# Interface determinants of a minibinder against FliS

FliS is a flagellar export chaperone, represented here by a sequence from Sphingomonadaceae. The site lies mainly on two helical stretches of its C-terminal half and on the short tail that ends the chain.

The target sequence is: MTFPCRNHRTTRRRNFVKASQATKTGPHGRVAGLLEELSETLGLIIESARRGEDLHIFQYKASARDILVGLDRELNFELAGDLSQTLRVMYNEAAKRIQLDGNEAYVERIESAREMILEIEKAWTEIVSFN

The starting design, an 83-residue minibinder, is: MKSLKELMEEHRERQFSIFFSGAKSVEELSEAVDEALEEFAEEVVERIEEDGDVDEEEIEAVINLISGFKKLLNIYKEIKAGQ

Backbone model:
Amino acid sequence: MTFPCRNHRTTRRRNFVKASQATKTGPHGRVAGLLEELSETLGLIIESARRGEDLHIFQYKASARDILVGLDRELNFELAGDLSQTLRVMYNEAAKRIQLDGNEAYVERIESAREMILEIEKAWTEIVSFN
Amino acid sequence: MKSLKELMEEHRERQFSIFFSGAKSVEELSEAVDEALEEFAEEVVERIEEDGDVDEEEIEAVINLISGFKKLLNIYKEIKAGQ
């Protein structure tokens, strides 16, 4: 179900193994990895919705919720509380957008949630990167 | 004199303190974040002028740190506007 991040990143090849590993190691690398998995899963929901593949949508929504649970657990485990409060608000908003059942705009809502997750992923990676 | 790495670590700690200091308006938070960024940028410029030998990777890390907190602020603003 989840794909290795290297296969989907397809970023600049030369020495990008170092950058990818820095993103995924340490206490905050797990969060970045979960955010990447979530953004990929939301992309799968969008593609399945465009194709009318309702069973896949259901399965991918369940996966997205599991990833969000994991992100919330990381907040309780790794953060000092103050940052976790802000991130929890952000994750709860994403979860709300994933679950909201406005049928006519479902794809747009999932795209909005995915954009939020991508921005959080980029911000998190940049904040915790030292080199 | 502090290294760029030490300046970045101090800035990260300062910004986290600002983001989680309690009930501030979004405007007050934005002003505090921007003020901290300006002071950080000034310290970085002074360090670069004094050392003169800062490599590209260190500059990119500084830029990324600034960009990361600006992105976090914008996300927070959007969430607050949606409440």
């Amino acid at each position: 179900m989840t794909f290795p991040c290297r296969n989907h990143r397809t970023t600049r090849r030369r020495n990008f193994v170092k950058a990818s590993q820095a993103t995924k190691t340490g206490p905050h690398g797990r969060v970045a990895g979960l955010l990447e998995e979530l953004s990929e899963t939301l992309g799968l929901i969008i593609e399945s919705a465009r194709r009318g593949e309702d069973l896949h949508i259901f399965q991918y929504k369940a996966s997205a919720r599991d990833i969000l649970v994991g992100l919330d657990r990381e907040l309780n485990f790794e953060l000092a509380g103050d940052l976790s409060q802000t991130l929890r608000v952000m994750y709860n908003e994403a979860a709300k957008r994933i679950q909201l059942d406005g049928n006519e705009a479902y794809v747009e809502r999932i795209e909005s949630a995915r954009e939020m997750i991508l921005e959080i992923e980029k911000a998190w990676t940049e904040i915790v990167s030292f080199n | 004199m502090k290294s760029l790495k030490e300046l970045m670590e101090e800035h990260r700690e300062r910004q986290f303190s600002i983001f989680f200091s309690g009930a501030k308006s979004v405007e007050e938070l934005s002003e505090a974040v921007d003020e901290a960024l300006e002071e950080f940028a000034e310290e970085v410029v002074e360090r670069i002028e004094e050392d003169g030998d800062v490599d590209e990777e260190e500059i990119e890390a500084v830029i990324n740190l600034i960009s990361g907190f600006k992105k976090l602020l914008n996300i927070y603003k959007e969430i607050k506007a949606g409440q």

All structures and binding outcomes are predictions from modelled complexes, not measurements.

Initially, helix 1 of the binder rests against target Leu83, Ile127 and Phe130. Helix 3 shares these residues and also covers target Met90 and the stretch from Glu119 to Glu126. Each candidate derives from the best design so far, the current lead, and its mutations are carried forward only if it improves on that lead.

## The rim at target Glu126 and Phe130

The binder with Ser67His is predicted to bind about as avidly as the starting design. Ser67, on helix 3, forms a hydrogen bond to target Glu126, whereas histidine only grazes it, and binder Lys71 also stops packing against that glutamate. The hydrogen bond appears dispensable, but the starting design remains the lead.

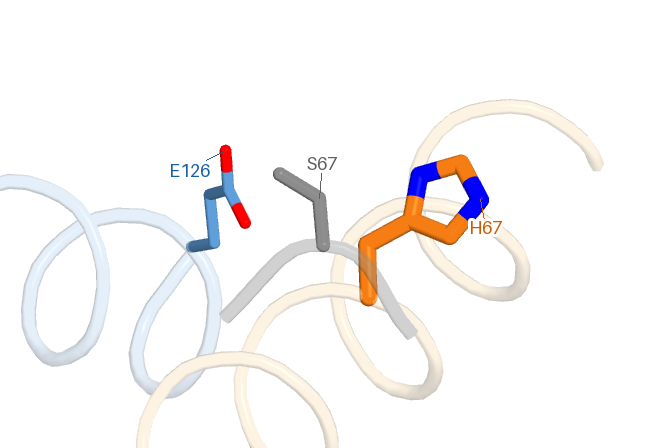
Ser67His beside target Glu126, with the old side chain in gray, the new one in orange and the target in blue. The close-ups each come from a single predicted structure, whose polar contacts are dashed; some don't hold up in repeat predictions, and the text doesn't count them.

With Glu9Ile swapped into helix 1, the design becomes a stronger binder in the prediction. Isoleucine touches target Phe130 more lightly than glutamate does, but binder Leu65 now packs against that ring, and binder Phe19 gains packing and a backbone hydrogen bond with target Thr86. The benefit may therefore be indirect. This candidate becomes the current lead.

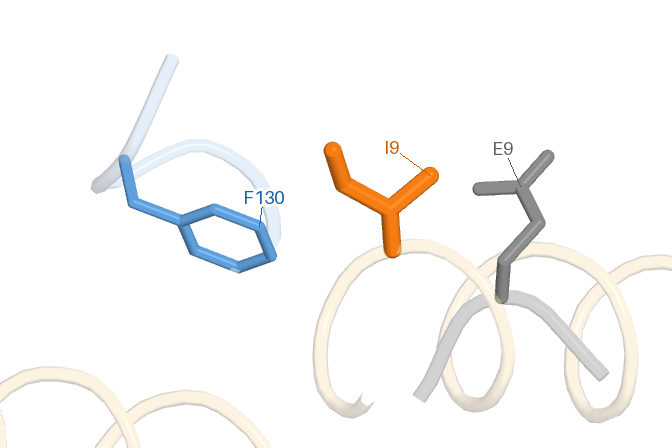
Glu9Ile beside target Phe130.

## The patch around target Met90

For Gly22His with Ile75Glu, the prediction is far worse binding. Binder Gly22 lies in a loop without lasting target contact, while Ile75, on helix 3, sits against target Met90, Met116, Glu119 and Ile120. The candidate cannot be placed reliably on the target. Burying a carboxylate in a largely nonpolar patch, beside another acid, is a plausible cause, although neither mutation is tested alone.

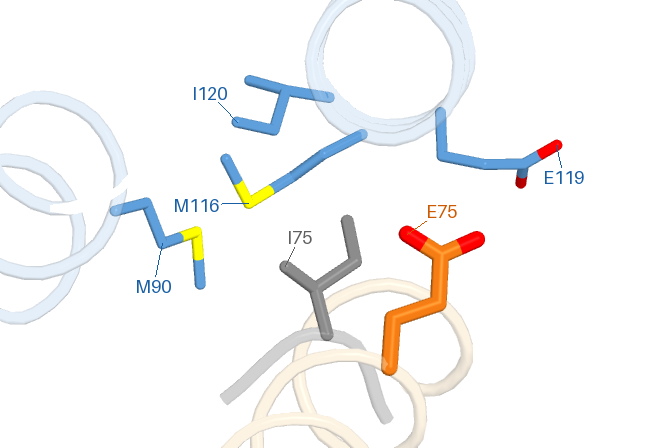
Ile75Glu laid onto the earlier pose, with target Met90, Met116, Glu119 and Ile120.

Ala61Phe with Ile75Gln is expected to render the binder far less potent than the current lead. Binder Ala61 only brushes target Ser129 and Phe130, and the mutated complex again has no dependable arrangement. Since glutamine is neutral, loss of the hydrophobic isoleucine could explain both results at position 75 better than charge alone, but the bulky Phe61 may also contribute.

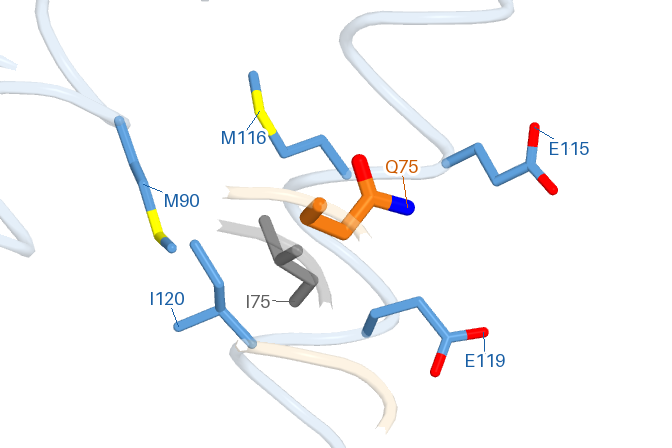
Ile75Gln among target Met90, Glu115, Met116, Glu119 and Ile120.

## Along binder helix 1

The binder with Ser17Glu is predicted to bind more avidly than the current lead. Neither residue makes sustained contact with the target, yet the pose shifts. Binder Phe16 gains target His28, binder Phe19 moves from target Thr86 to Leu83, and binder Phe20 exchanges target Leu79 for Trp124. No direct contact explains the gain, and Glu17 is carried forward with Ile9.

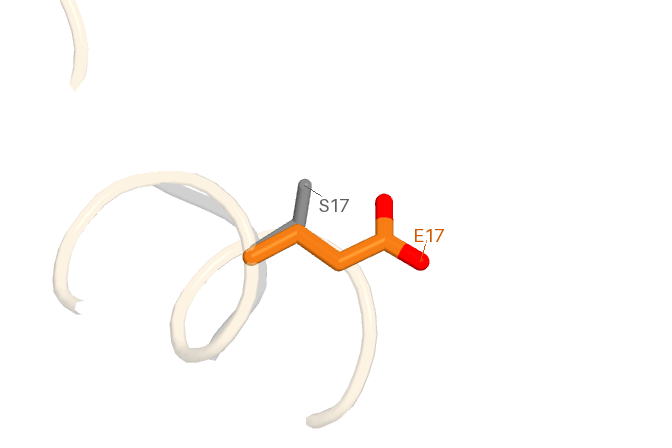
Ser17Glu, with the old binder laid onto the new pose and no target residue near enough to draw.

Introducing Phe16Leu yields a far weaker binder in the model. The binder's phenylalanine lies against target His28, Trp124 and Ile127, and leucine holds none of these contacts. As the pose shifts, binder Phe20 and Leu72 also leave target Trp124, although binder Phe19 regains target Thr86. Hydrophobicity alone seems insufficient here, and the reach and flat face of the ring probably matter.

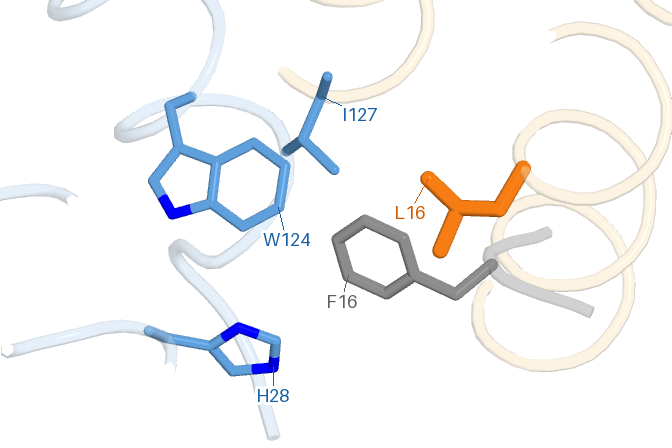
Phe16Leu with target His28, Trp124 and Ile127.

In short, Lys5Arg is expected to worsen binding. Both side chains donate a hydrogen bond to the backbone of target Asn131, but only lysine also packs against it. The binder shifts, gaining some contacts while its Phe19 and Leu72 lose target Leu83 and its Phe20 loses target Trp124. Because the charge is conserved, the cost may arise from this rearrangement.

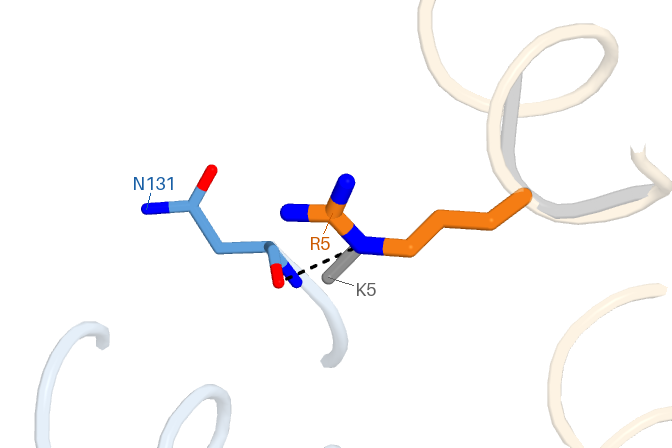
Lys5Arg near target Asn131, with the old binder laid onto the new pose.

## The flanks of the hydrophobic face

Phe20Gly with Lys71Arg is predicted to make the binder far more potent than the current lead. On helix 1, Phe20 packing against target Glu78, Leu83, Ser84 and Trp124 gives way to a hydrogen bond between the backbones of Gly20 and target Asp82. On helix 3, Arg71 keeps the lysine's salt bridge to target Glu126, adds one to Glu119, and lies along Lys122 and Ala123. In the shifted pose, binder Phe16 trades target His28 and Trp124 for Leu83, and binder Phe19 returns to target Thr86.

Glycine may allow a closer backbone approach, while the broad guanidinium group may span the glutamates. Their contributions cannot be separated, and both mutations enter the current lead.

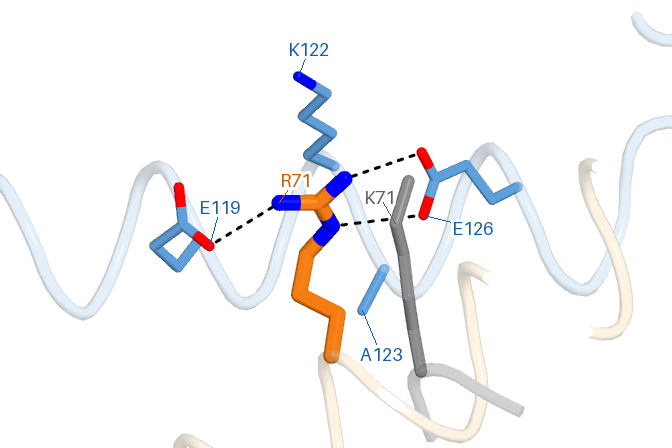
Lys71Arg with target Glu119, Lys122, Ala123 and Glu126.

The binder with Asn64Leu is expected to bind about as avidly as the current lead. Either residue on helix 3 rests against target Glu126, suggesting that the amide is not essential. Elsewhere, binder Lys5 gains target Phe130 and binder Tyr76 loses target Val89. Asn64 is retained.

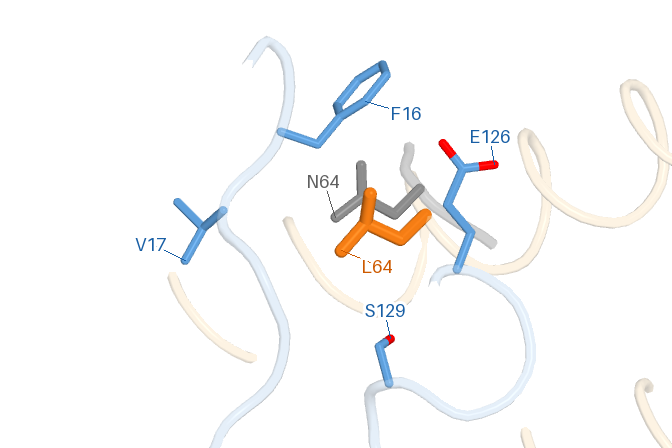
Asn64Leu with the target's Phe16, Val17, Glu126 and Ser129.

With Ile79Pro in place, the modelled binder ends up far weaker. Ile79, near the end of helix 3, covers target Met90, Glu93 and Met116, whereas proline makes no persistent contact. The pose shifts, and binder Tyr76 leaves target Val89. Proline lacks the amide hydrogen used in helical hydrogen bonding, so it may distort the helix as well as remove packing.

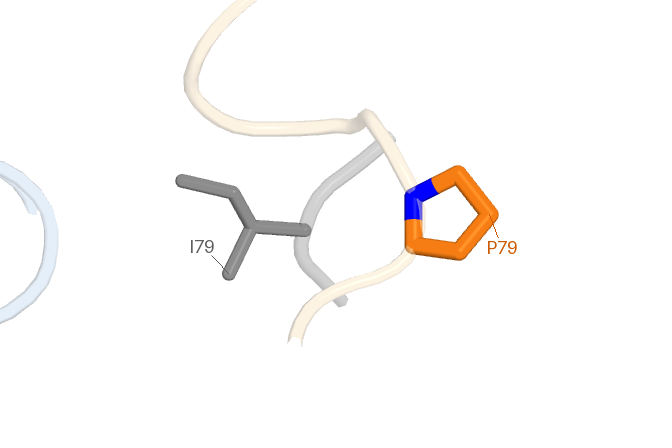
Ile79Pro, with the old binder laid onto the new pose and no target residue within drawing range.

## The target's C-terminal helix and tail

The prediction for Arg12Ile is, in brief, worse binding. Arg12, on helix 1, lies against target Ile127 and Phe130 and donates a hydrogen bond to the Ile127 backbone. Isoleucine keeps none of this, and in the altered pose binder Met8 loses target Phe130 and binder Phe16 loses target Ile127. The position seems to need a long side chain with a polar tip.

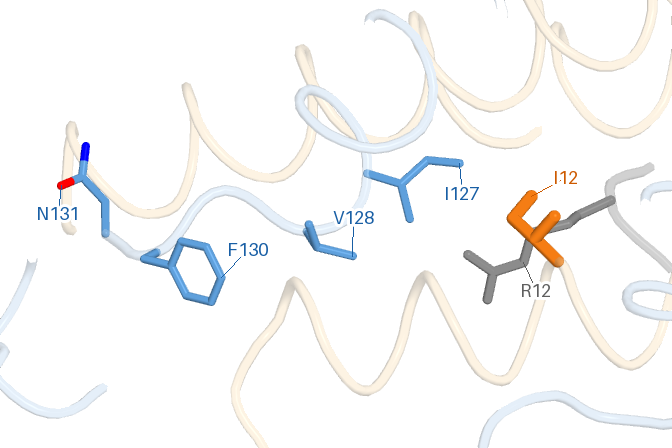
Arg12Ile with target Ile127, Val128, Phe130 and Asn131.

Arg71Glu is predicted to leave the binder less potent than the current lead. Glutamate forms a salt bridge with target Lys122 but gives up those to Glu119 and Glu126, and it places negative charge beside Glu126. Binder Glu78 also comes close to target Glu119. This surface appears to prefer a cation despite its own lysine.

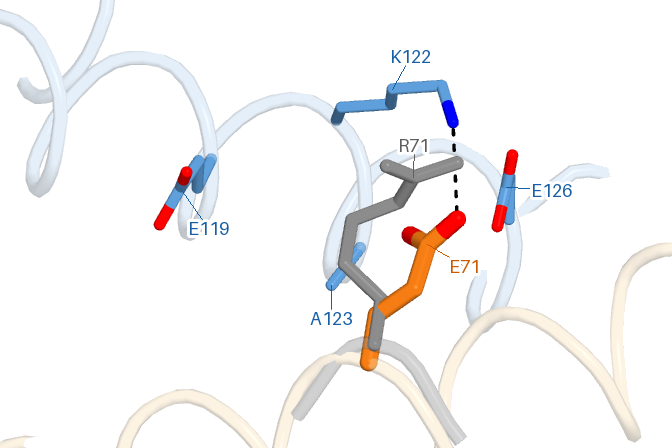
Arg71Glu with target Glu119, Lys122, Ala123 and Glu126.

The binder with Arg12Ala should, according to the model, bind less avidly than the current lead. Alanine still touches target Phe130 but loses both the packing and the backbone hydrogen bond at Ile127. With other contacts unchanged, this supports a direct role for the arginine.

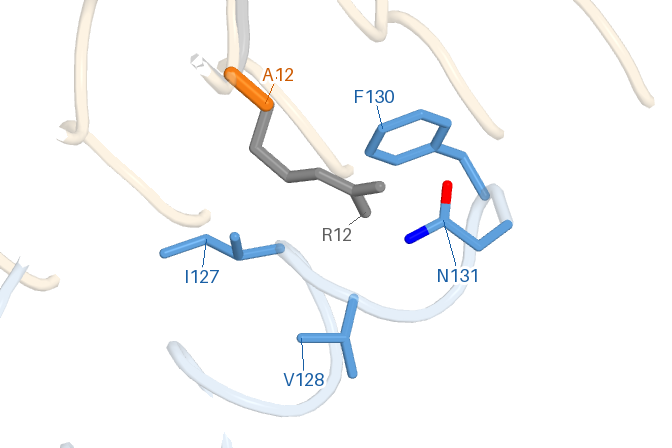
Arg12Ala with target Ile127, Val128, Phe130 and Asn131.

## The centre and periphery of the interface

Swapping in Phe19Arg and Leu72Glu gives a binder predicted to be far weaker. In the current lead, Phe19 on helix 1 contacts target Leu83 and Thr86, and Leu72 on helix 3 contacts target Leu83, Met90 and Ala123. No trustworthy placement emerges for the candidate. Charged groups are probably costly to desolvate on this mostly nonpolar surface, though either mutation could be responsible.

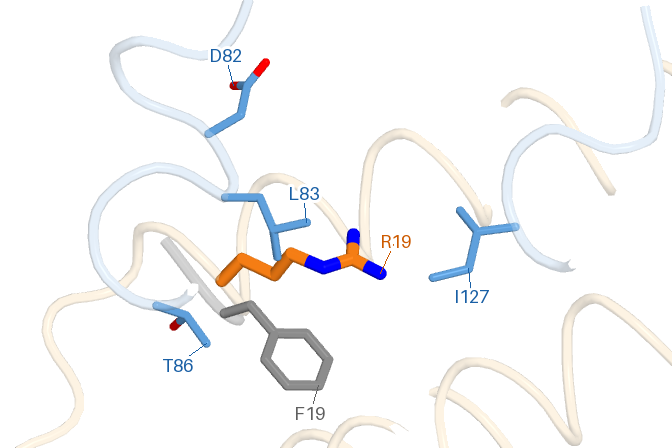
Phe19Arg laid onto the earlier pose, with target Asp82, Leu83, Thr86 and Ile127.

Lys5Arg, now applied to the lead bearing Gly20 and Arg71, is expected to leave the binder about equally potent. Packing against target Asn131 is exchanged for a hydrogen bond to its backbone, and the pose holds. The earlier penalty for this mutation thus seems to depend on the surrounding design. Lys5 stays.

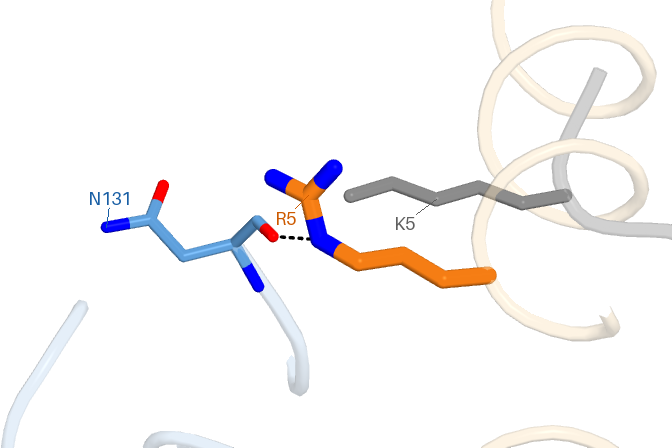
Lys5Arg beside target Asn131.

For Asn64Tyr, the computed outcome is worse binding. Tyrosine preserves the contact with target Glu126 and adds Ser129, so the contacts do not explain the decline. Since leucine is tolerated here, the larger ring may simply fit less well.

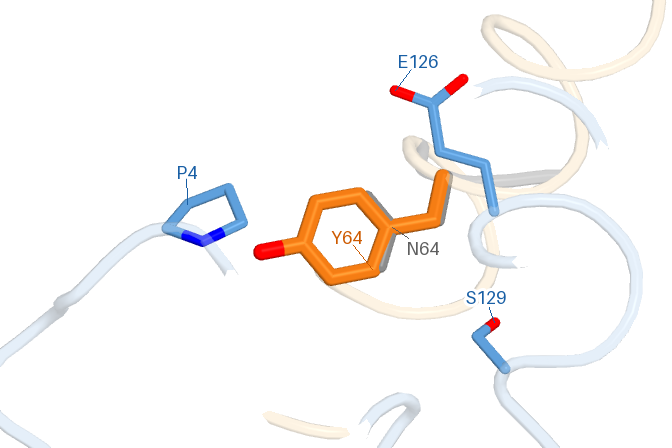
Asn64Tyr with target Pro4, Glu126 and Ser129, the old binder laid onto the new pose.

Asn64Lys with Arg71Val is predicted to render the binder less potent than the current lead. Lys64 still lies against target Glu126, while Val71 touches target Glu119 and Ala123 but cannot form salt bridges. Binder Gly68 also loses its backbone hydrogen bond to target Glu126. The missing salt bridges are a likely cause, consistent with Arg71Glu, although Lys64 may share the responsibility.

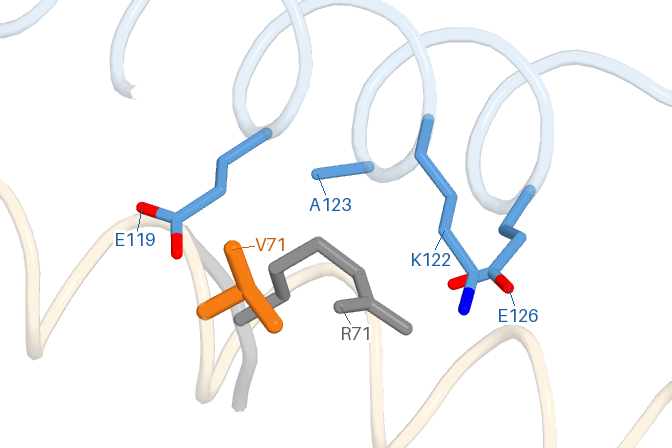
Arg71Val with target Glu119, Lys122, Ala123 and Glu126.

The binder with Leu72Tyr is expected to bind less avidly than the current lead. Tyrosine keeps target Leu83 and Met90, loses Ala123, and adds packing and hydrogen bonds at Thr86 and the Leu87 backbone. Meanwhile, binder Phe19 loses its hydrogen bond to target Thr86, and binder Ile75 loses target Met116. The larger residue seems to make its contacts at the expense of its neighbours.

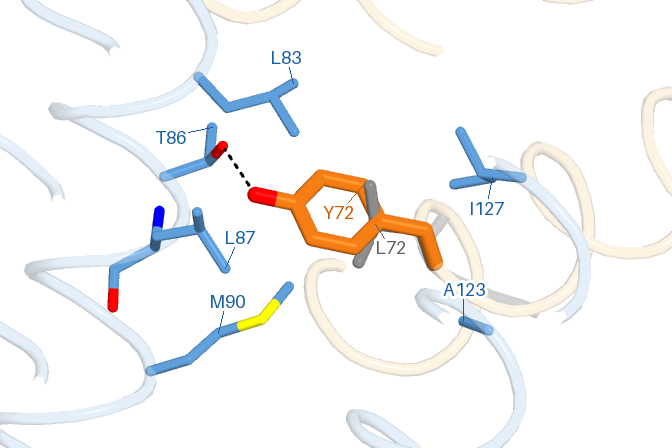
Leu72Tyr with target Leu83, Thr86, Leu87, Met90, Ala123 and Ile127.

## The interface as a whole

The best design carries Glu9Ile, Ser17Glu, Phe20Gly and Lys71Arg. It is predicted to bind far better than the starting design, and its interface is modelled with confidence.

Its sequence is: MKSLKELMIEHRERQFEIFGSGAKSVEELSEAVDEALEEFAEEVVERIEEDGDVDEEEIEAVINLISGFKRLLNIYKEIKAGQ

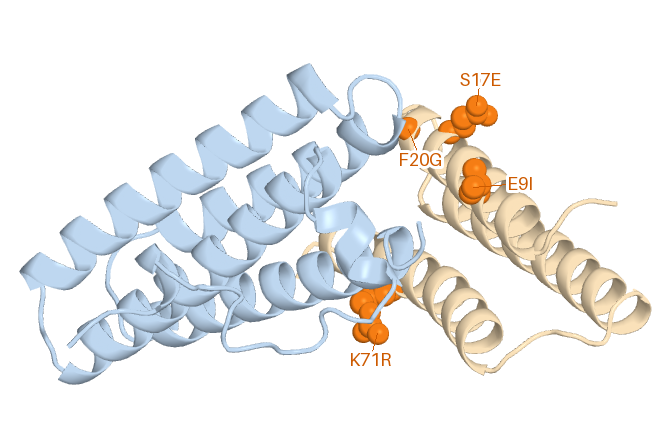
The final complex, with the target in pale blue, the binder in pale orange and the side chains that differ from the start as orange spheres.

The predictions favor a hydrophobic centre built from both binder helices. On helix 3, aliphatic Leu72, Ile75 and Ile79 surround target Met90. On helix 1, aromatic Phe16 and Phe19 cover target Leu83, Thr86 and Ile127. The evidence for binder positions 19 and 75 comes only from paired mutations.

Around this centre, they favor long cationic side chains on the binder, with Arg12 reaching the backbone of target Ile127 and Arg71 pairing with target Glu119 and Glu126. Binder Ile9 and Glu17 help, perhaps indirectly, and Gly20 is supported in combination with Arg71. Binder positions 5, 64 and 67 tolerate some substitutions without gaining from them.

The predictions disfavor charged or polar residues in the hydrophobic centre, proline at binder position 79, leucine in place of the ring at 16, tyrosine at 64 or 72, and shorter neutral or acidic replacements for the arginines.